Q: The target is an HTH marR-type domain-containing protein from Eubacteriales: MDNVINEKILEELATIRKLLTVLSQDKLLDFNEQISNRYLTTEQRKKMYDLFDGTKSLKEIATEVNTSSEAVRLFAVSLEKAGLIEYIYNSKAKCPKRLF

The starting binder is a nanobody, numbered sequentially along its chain: EVQLVESGGGLVQPGGSLRLSCAASGRASGIRDMAWFRQAPGQEREFVAGISQGGSSTLYADSVRGRFTNSRDNSKNTLYLQMNSLRAEDTAVYYCAATALYDFRLTPHPDYYFYWGQGTLVTVSS

The two are predicted to dock like this:
């Protein structure tokens, strides 16, 4: 009963995703280049940004990329001021999540 | 515009190894995720391996896990696929793919990848 409707919804969402990608491709590529050129200037920063998935604390990220928590925090602050990340809060920590 | 050019394909015996390369050019600094797909004659393209821009996330198809290693050198805008313990069923045209989209999980569906190379043929003779 609902499986046919769910399959149609998933197909429509996939179609919408394709259309948005086509319509926004050049602008998204431009925006990504600006982010990369300004903020992702080292391999360490690229690794940190990959780990900003909303599930890891600043301390956990620092351990994984083998750097200080302060370095991760300063990077996160710069991205937050630019509107490029948000924080997901759990009971123990705030976890940065990239928006782009 | 992003252009992807694969190289390193060829003929190899079962159990052998090959290393594929994919050079990205043009506006490559805007690329986020890259992946390898392959297509055997008469079959659909299948996902082989994906890697995030920083290399922190990787995904492998079950059929290649433990035998293939995907890696990325951002200073050269180049994606690599080290293929070990090759089997006859690995024979295919291998395609490099890239996207500007962000997804915290790498997506194995070809519709997620908008930029594609021309492919490089790998033949594993029995």
């Amino acid at each position: 009963m609902d499986n046919v409707i769910n399959e149609k919804i998933l197909e429509e969402l996939a179609t919408i995703r394709k259309l948005l990608t086509v319509l926004s491709q050049d602008k998204l590529l431009d925006f990504n280049e600006q982010i990369s050129n300004r903020y992702l200037t080292t391999e360490q920063r690229k690794k940190m940004y990959d780990l900003f998935d909303g599930t890891k604390s600043l301390k956990e990220i620092a351990t994984e990329v083998n750097t200080s928590s302060e370095a991760v925090r300063l990077f996160a602050v710069s991205l937050e001021k630019a509107g490029l990340i948000e924080y997901i809060y759990n009971s123990k920590a705030k976890c940065p999540k990239r928006l782009f | 515009e992003v252009q992807l050019v694969e190289s390193g394909g060829g003929l190899v015996q079962p159990g052998g190894s090959l290393r594929l390369s994919c050079a990205a050019s043009g506006r490559a600094s805007g690329i986020r995720d890259m992946a390898w797909f392959r297509q055997a004659p008469g079959q659909e393209r299948e996902f082989v391996a994906g890697i995030s821009q920083g290399g922190s996330s990787t995904l492998y198809a079950d059929s290649v896990r433990g035998r293939f290693t995907n890696s990325r050198d951002n200073s050269k805008n180049t994606l690599y696929l080290q293929m070990n313990s090759l089997r006859a069923e690995d024979t295919a045209v291998y395609y490099c793919a890239a996207t500007a989209l962000y997804d915290f999980r790498l997506t194995p569906h070809p519709d997620y990848y908008f930029y594609w190379g021309q492919g490089t043929l790998v033949t594993v003779s029995s």

Where does it sit?

A: On a mostly helical surface. CDR1 meets target Leu29, Asp30, Asn32 and Glu33, CDR2 gathers around target Asp50, and CDR3 reaches target Lys18, Thr21, Arg98 and Phe100. All structures and binding effects here are computed predictions, not measurements.

Q: Taking this design as the template, what do R27L in CDR1 and Y102P in CDR3 do?

A: Together they are predicted to be neutral, so neither is kept. Leu27 still lies against target Leu29 and Glu33 but gives up the salt bridges to Asp30 and Glu33. Pro102 keeps target Phe100 and loses Arg98. New hydrogen bonds elsewhere may compensate.

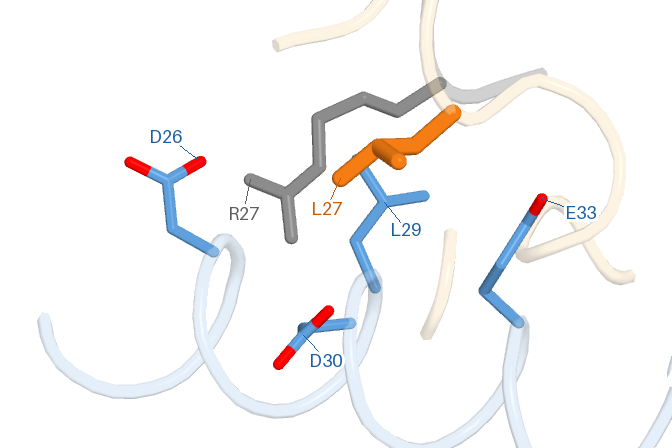
R27L, with the old side chain in gray, the new in orange, and target Asp26, Leu29, Asp30 and Glu33 in blue. Only one of the repeated predictions is pictured each time, with dashes for its possible hydrogen bonds; some don't hold up in repeat predictions, and the text doesn't count them.

Q: What about L101I in CDR3?

A: Predicted affinity holds steady, and the template stays. The side chain moves from target Leu28 to Thr21, while binder Tyr102 trades target Phe100 for Tyr49 and Asp50, apparently an even exchange.

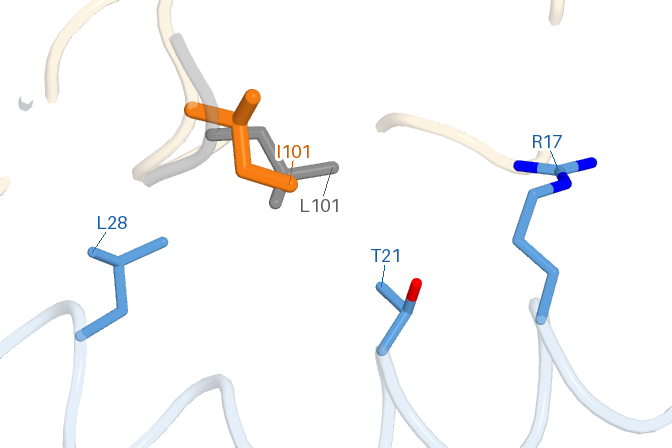
L101I with target Arg17, Thr21 and Leu28.

Q: And F114L, also in CDR3?

A: The modelled interface improves, and Leu114 joins the template. The smaller side chain keeps target Thr21 and releases Gln25. Elsewhere, contacts with target Leu28 go, binder Arg27 gains a salt bridge to target Asp26, and binder Gln53 hydrogen-bonds to target Ser36. The benefit may come from this wider resettling.

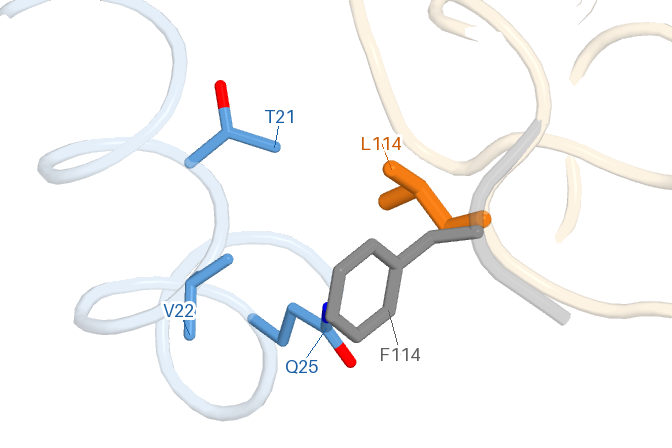
F114L with target Thr21, Val22 and Gln25.

Q: How does R27Y in CDR1 fare?

A: It brings a large predicted loss and is dropped. Arg27 pairs with target Asp26, Asp30 and Glu33, whereas the tyrosine variant cannot be placed reliably. Lost charge may matter, but leucine is tolerated in the earlier pair, so the bulky ring may also fit poorly.

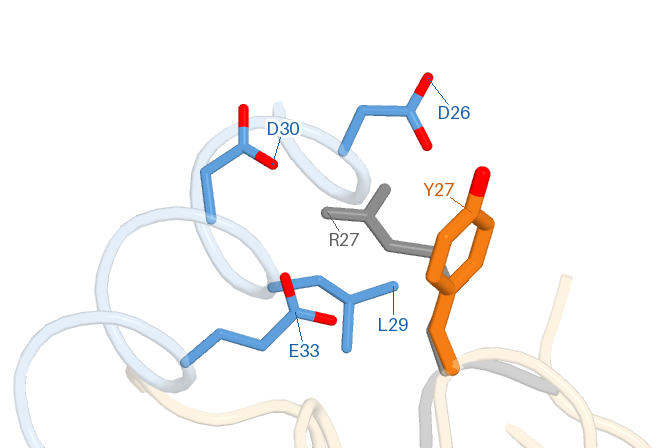
R27Y laid onto the earlier design's pose, with target Asp26, Leu29, Asp30 and Glu33.

Q: What of R32Q in CDR1 with S56A in CDR2?

A: The pair comes out level in the prediction and is not adopted. Gln32 keeps its hydrogen bond to target Asn32 and adds one to Arg98, where arginine puts like charges close together. Ala56 loses serine's hydrogen bond to the backbone of target Lys47. These effects may cancel.

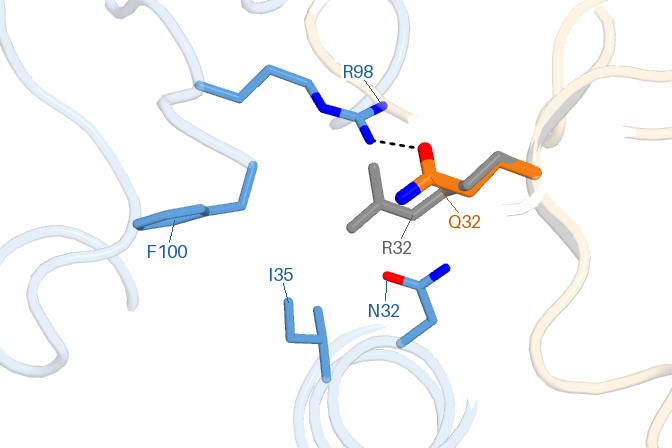
R32Q with target Asn32, Ile35, Arg98 and Phe100.

Q: And I31L in CDR1?

A: It is predicted to be neutral, leaving the template as it is. Either side chain only grazes target Leu29.

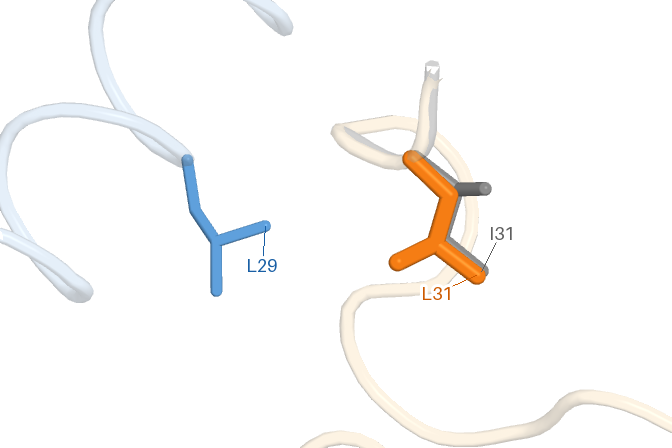
I31L with target Leu29.

Q: What does G54L in CDR2 do?

A: Predicted affinity falls, so glycine stays. Leucine rests against target Asp50, but the backbone hydrogen bond to that residue disappears, as does the one from binder Ser52. Binder Arg27 also loses target Asp26. Nonpolar contact is probably a poor substitute for hydrogen bonds to a carboxylate.

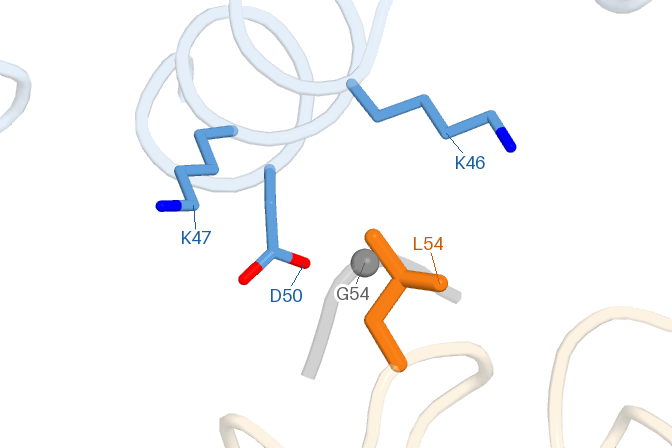
G54L with target Lys46, Lys47 and Asp50.

Q: And S56D, in the same loop?

A: The modelled interface deteriorates, and the mutation is discarded. Ser56 hydrogen-bonds to target Lys47 and Asp50, while aspartate hardly reaches Asp50 or Leu51. Binder Ser52 and Gly55 lose their bonds to Asp50 too, suggesting that repulsion between the acids displaces the loop.

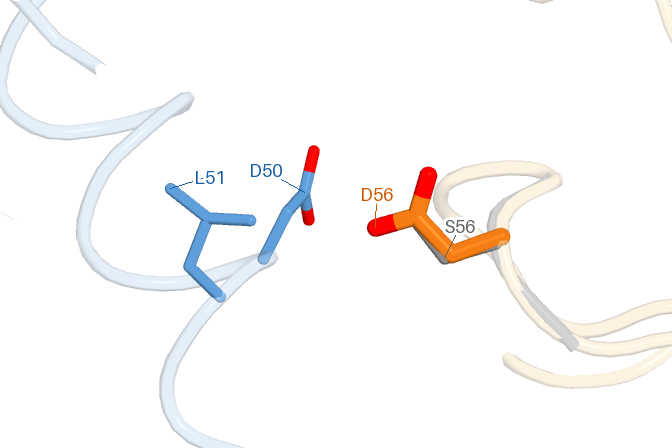
S56D, with the old binder laid onto the new pose, beside target Asp50 and Leu51.

Q: How does S56G compare?

A: The prediction is essentially unchanged, and serine remains. Glycine gives up target Lys47 and Leu51 but preserves the backbone hydrogen bond to Asp50, which seems the more important contact.

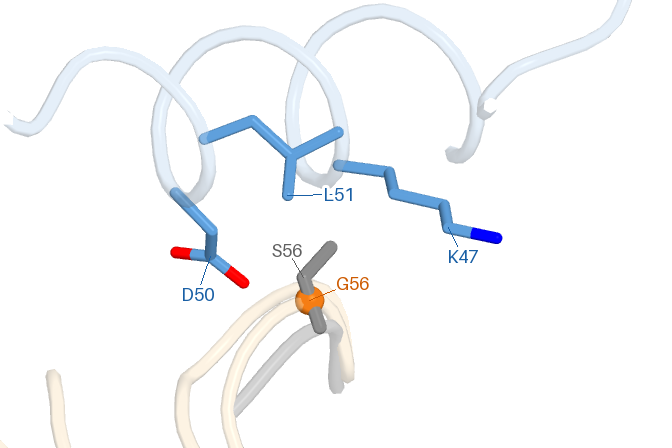
S56G with target Lys47, Asp50 and Leu51.

Q: What happens in the trial combining Q53R in CDR2 with L101I in CDR3?

A: It comes out behind in the prediction, and neither mutation is kept. Arg53 loses glutamine's hydrogen bond to target Ser36 and only brushes Asp50, while binder residue 101 stays against target Thr21. Since L101I alone is neutral on the earlier template, arginine is the likelier cause.

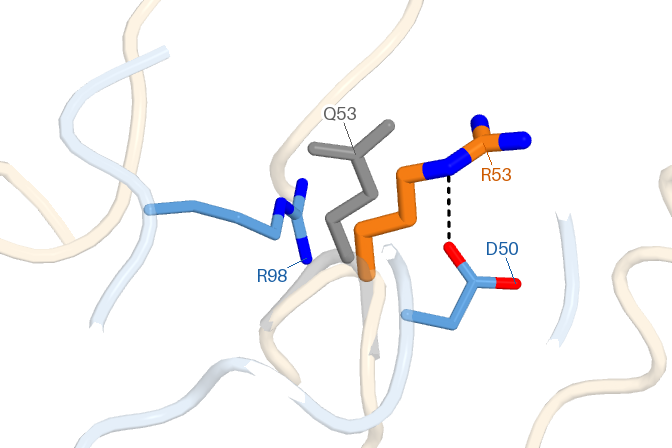
Q53R, with the old binder laid onto the new pose, beside target Asp50 and Arg98.

Q: And G54F in CDR2?

A: Predicted affinity is about the same, so the template stands. The ring lies against target Leu40, Lys46 and Asp50, and the backbone bond to Asp50 survives, though binder Asn74 loses target Glu43. Set beside leucine, this suggests that bulk is acceptable here if the bonds to Asp50 hold.

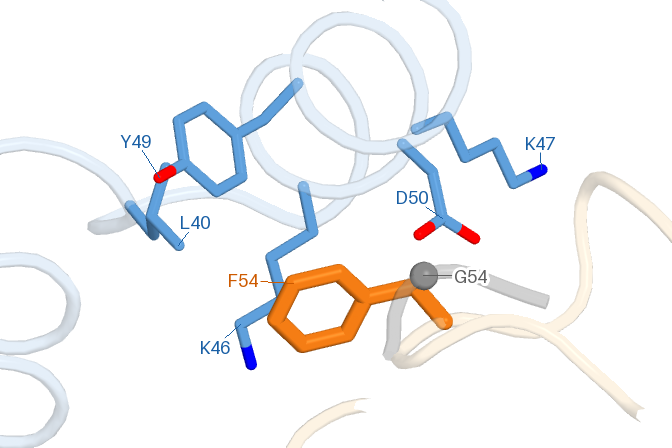
G54F with target Leu40, Lys46, Lys47, Tyr49 and Asp50.

Q: What about R32Q in CDR1 with S57K in CDR2?

A: This is a predicted gain, and both enter the template. Gln32 again replaces a like-charge encounter with a hydrogen bond to target Arg98. Lys57 forms a salt bridge with target Asp53, where serine has no lasting contact. Both changes look chemically favorable, but neither is tested alone.

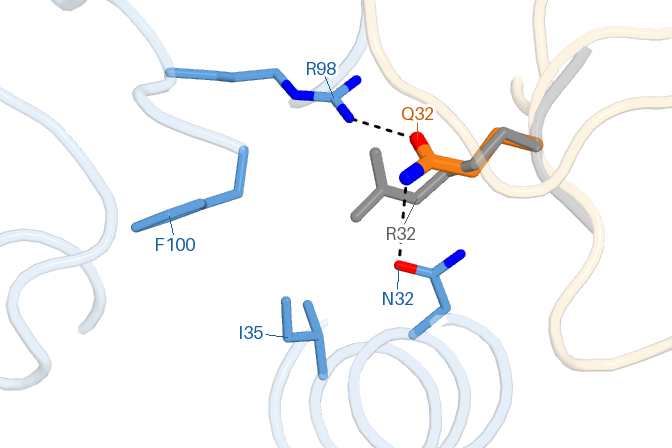
R32Q with target Asn32, Ile35, Arg98 and Phe100.

Q: How do S29N and G30I in CDR1 fare?

A: They are predicted to be deleterious and are left out. Asn29 keeps a hydrogen bond to target Glu33 and adds others to Ser36 and Asn37. Ile30 leans on target Glu33 but loses glycine's backbone bond to Asn32. Binder Val2 and Arg27 also leave target Leu29, and binder Gln32 loses target Arg98. The losses apparently outweigh the additions.

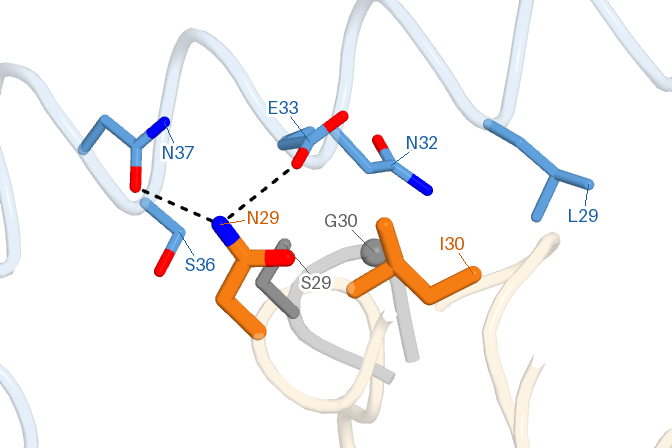
S29N and G30I with target Leu29, Asn32, Glu33, Ser36 and Asn37.

Q: And G30L by itself?

A: Predicted affinity falls sharply, so Gly30 stays. Leucine touches target Leu29 and Glu33, but binder positions 30 and 32 lose their hydrogen bonds to target Asn32, and binder Val2 and Arg27 again leave Leu29. A bulky side chain here probably pushes CDR1 out of position, which would fit the isoleucine result too.

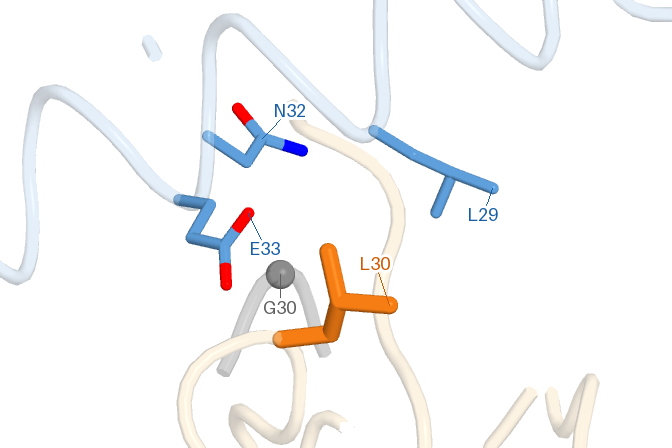
G30L with target Leu29, Asn32 and Glu33.

Q: What does Q53L in CDR2 do?

A: It comes out ahead in the prediction and is carried forward. Leucine trades the hydrogen bond to target Ser36 for contact with Lys46. The hydrocarbon stretch of that lysine plausibly suits a nonpolar neighbor better than glutamine or a positively charged arginine.

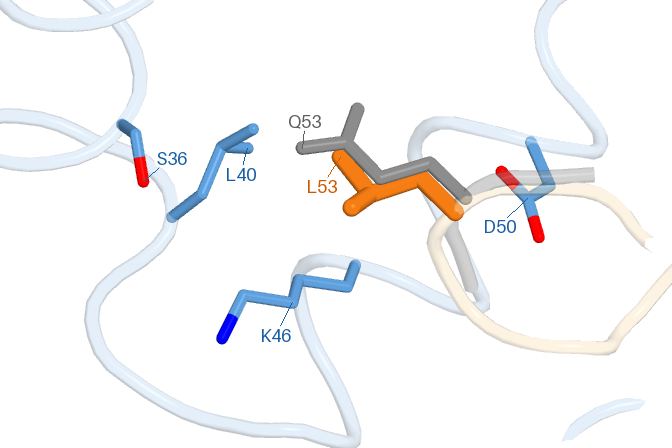
Q53L with target Ser36, Leu40, Lys46 and Asp50.

Q: And S52N in CDR2 with L101K in CDR3?

A: The modelled interface deteriorates greatly, and both are dropped. Asn52 still touches and hydrogen-bonds to target Asp50, and Lys101 still meets target Thr21. Binder Ser56 loses its bond to target Lys47, but the contacts do not explain so large a loss or single out either mutation.

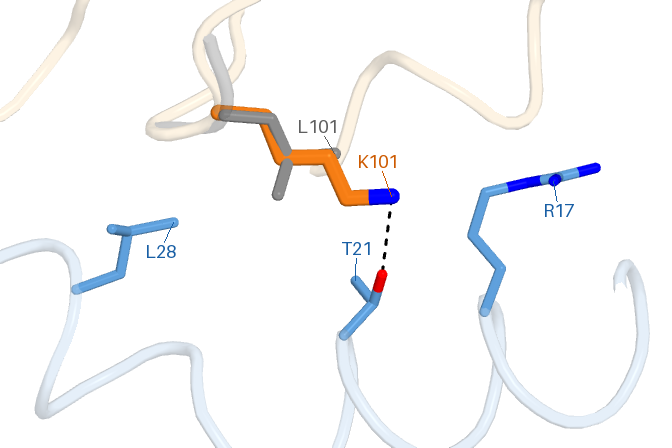
L101K with target Arg17, Thr21 and Leu28.

Q: What about H109S in CDR3?

A: It is predicted to be neutral and is not kept. Neither histidine nor serine makes a persistent contact with the target.

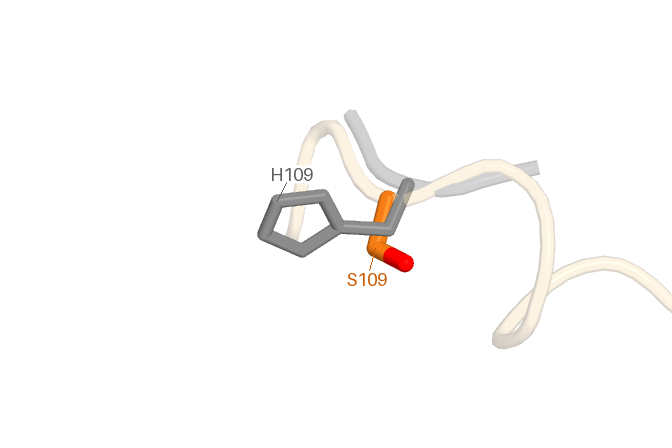
H109S, with no target residue near enough to draw.

Q: Which design is best overall?

A: The template carrying R32Q, Q53L, S57K and F114L, which comes out far ahead of the start in the prediction, with a confidently modelled interface: EVQLVESGGGLVQPGGSLRLSCAASGRASGIQDMAWFRQAPGQEREFVAGISLGGSKTLYADSVRGRFTNSRDNSKNTLYLQMNSLRAEDTAVYYCAATALYDFRLTPHPDYYLYWGQGTLVTVSS

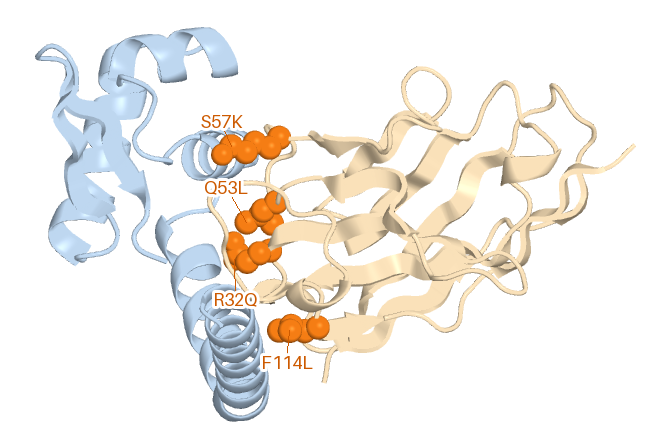
The final complex, with the target in pale blue, the binder in pale orange and side chains that differ from the start as orange spheres.

Q: So what does this target want from a binder?

A: The predictions favor a CDR2 that surrounds target Asp50 with hydrogen bonds, from Ser52 and the backbone of positions 54 to 56. Alongside, they favor nonpolar Leu53 against target Lys46 and a small, uncharged residue at 56. Positive Lys57 facing target Asp53 and neutral, polar Gln32 facing target Arg98 are favored as a pair.

In CDR1, the preferred model has Arg27 among target Asp26, Asp30 and Glu33, and Gly30 bonded to target Asn32. In CDR3, it has leucines at 101 and 114 against target Thr21, Tyr102 against target Arg98 and Phe100, and Asp111 paired with target Lys18.

On the binder, the predictions argue against bulk at 30, tyrosine at 27, leucine at 54, aspartate at 56, Asn52 combined with Lys101, and probably arginine at 53. Added contact seldom appears to pay when it costs the hydrogen bonds to target Asn32 or Asp50.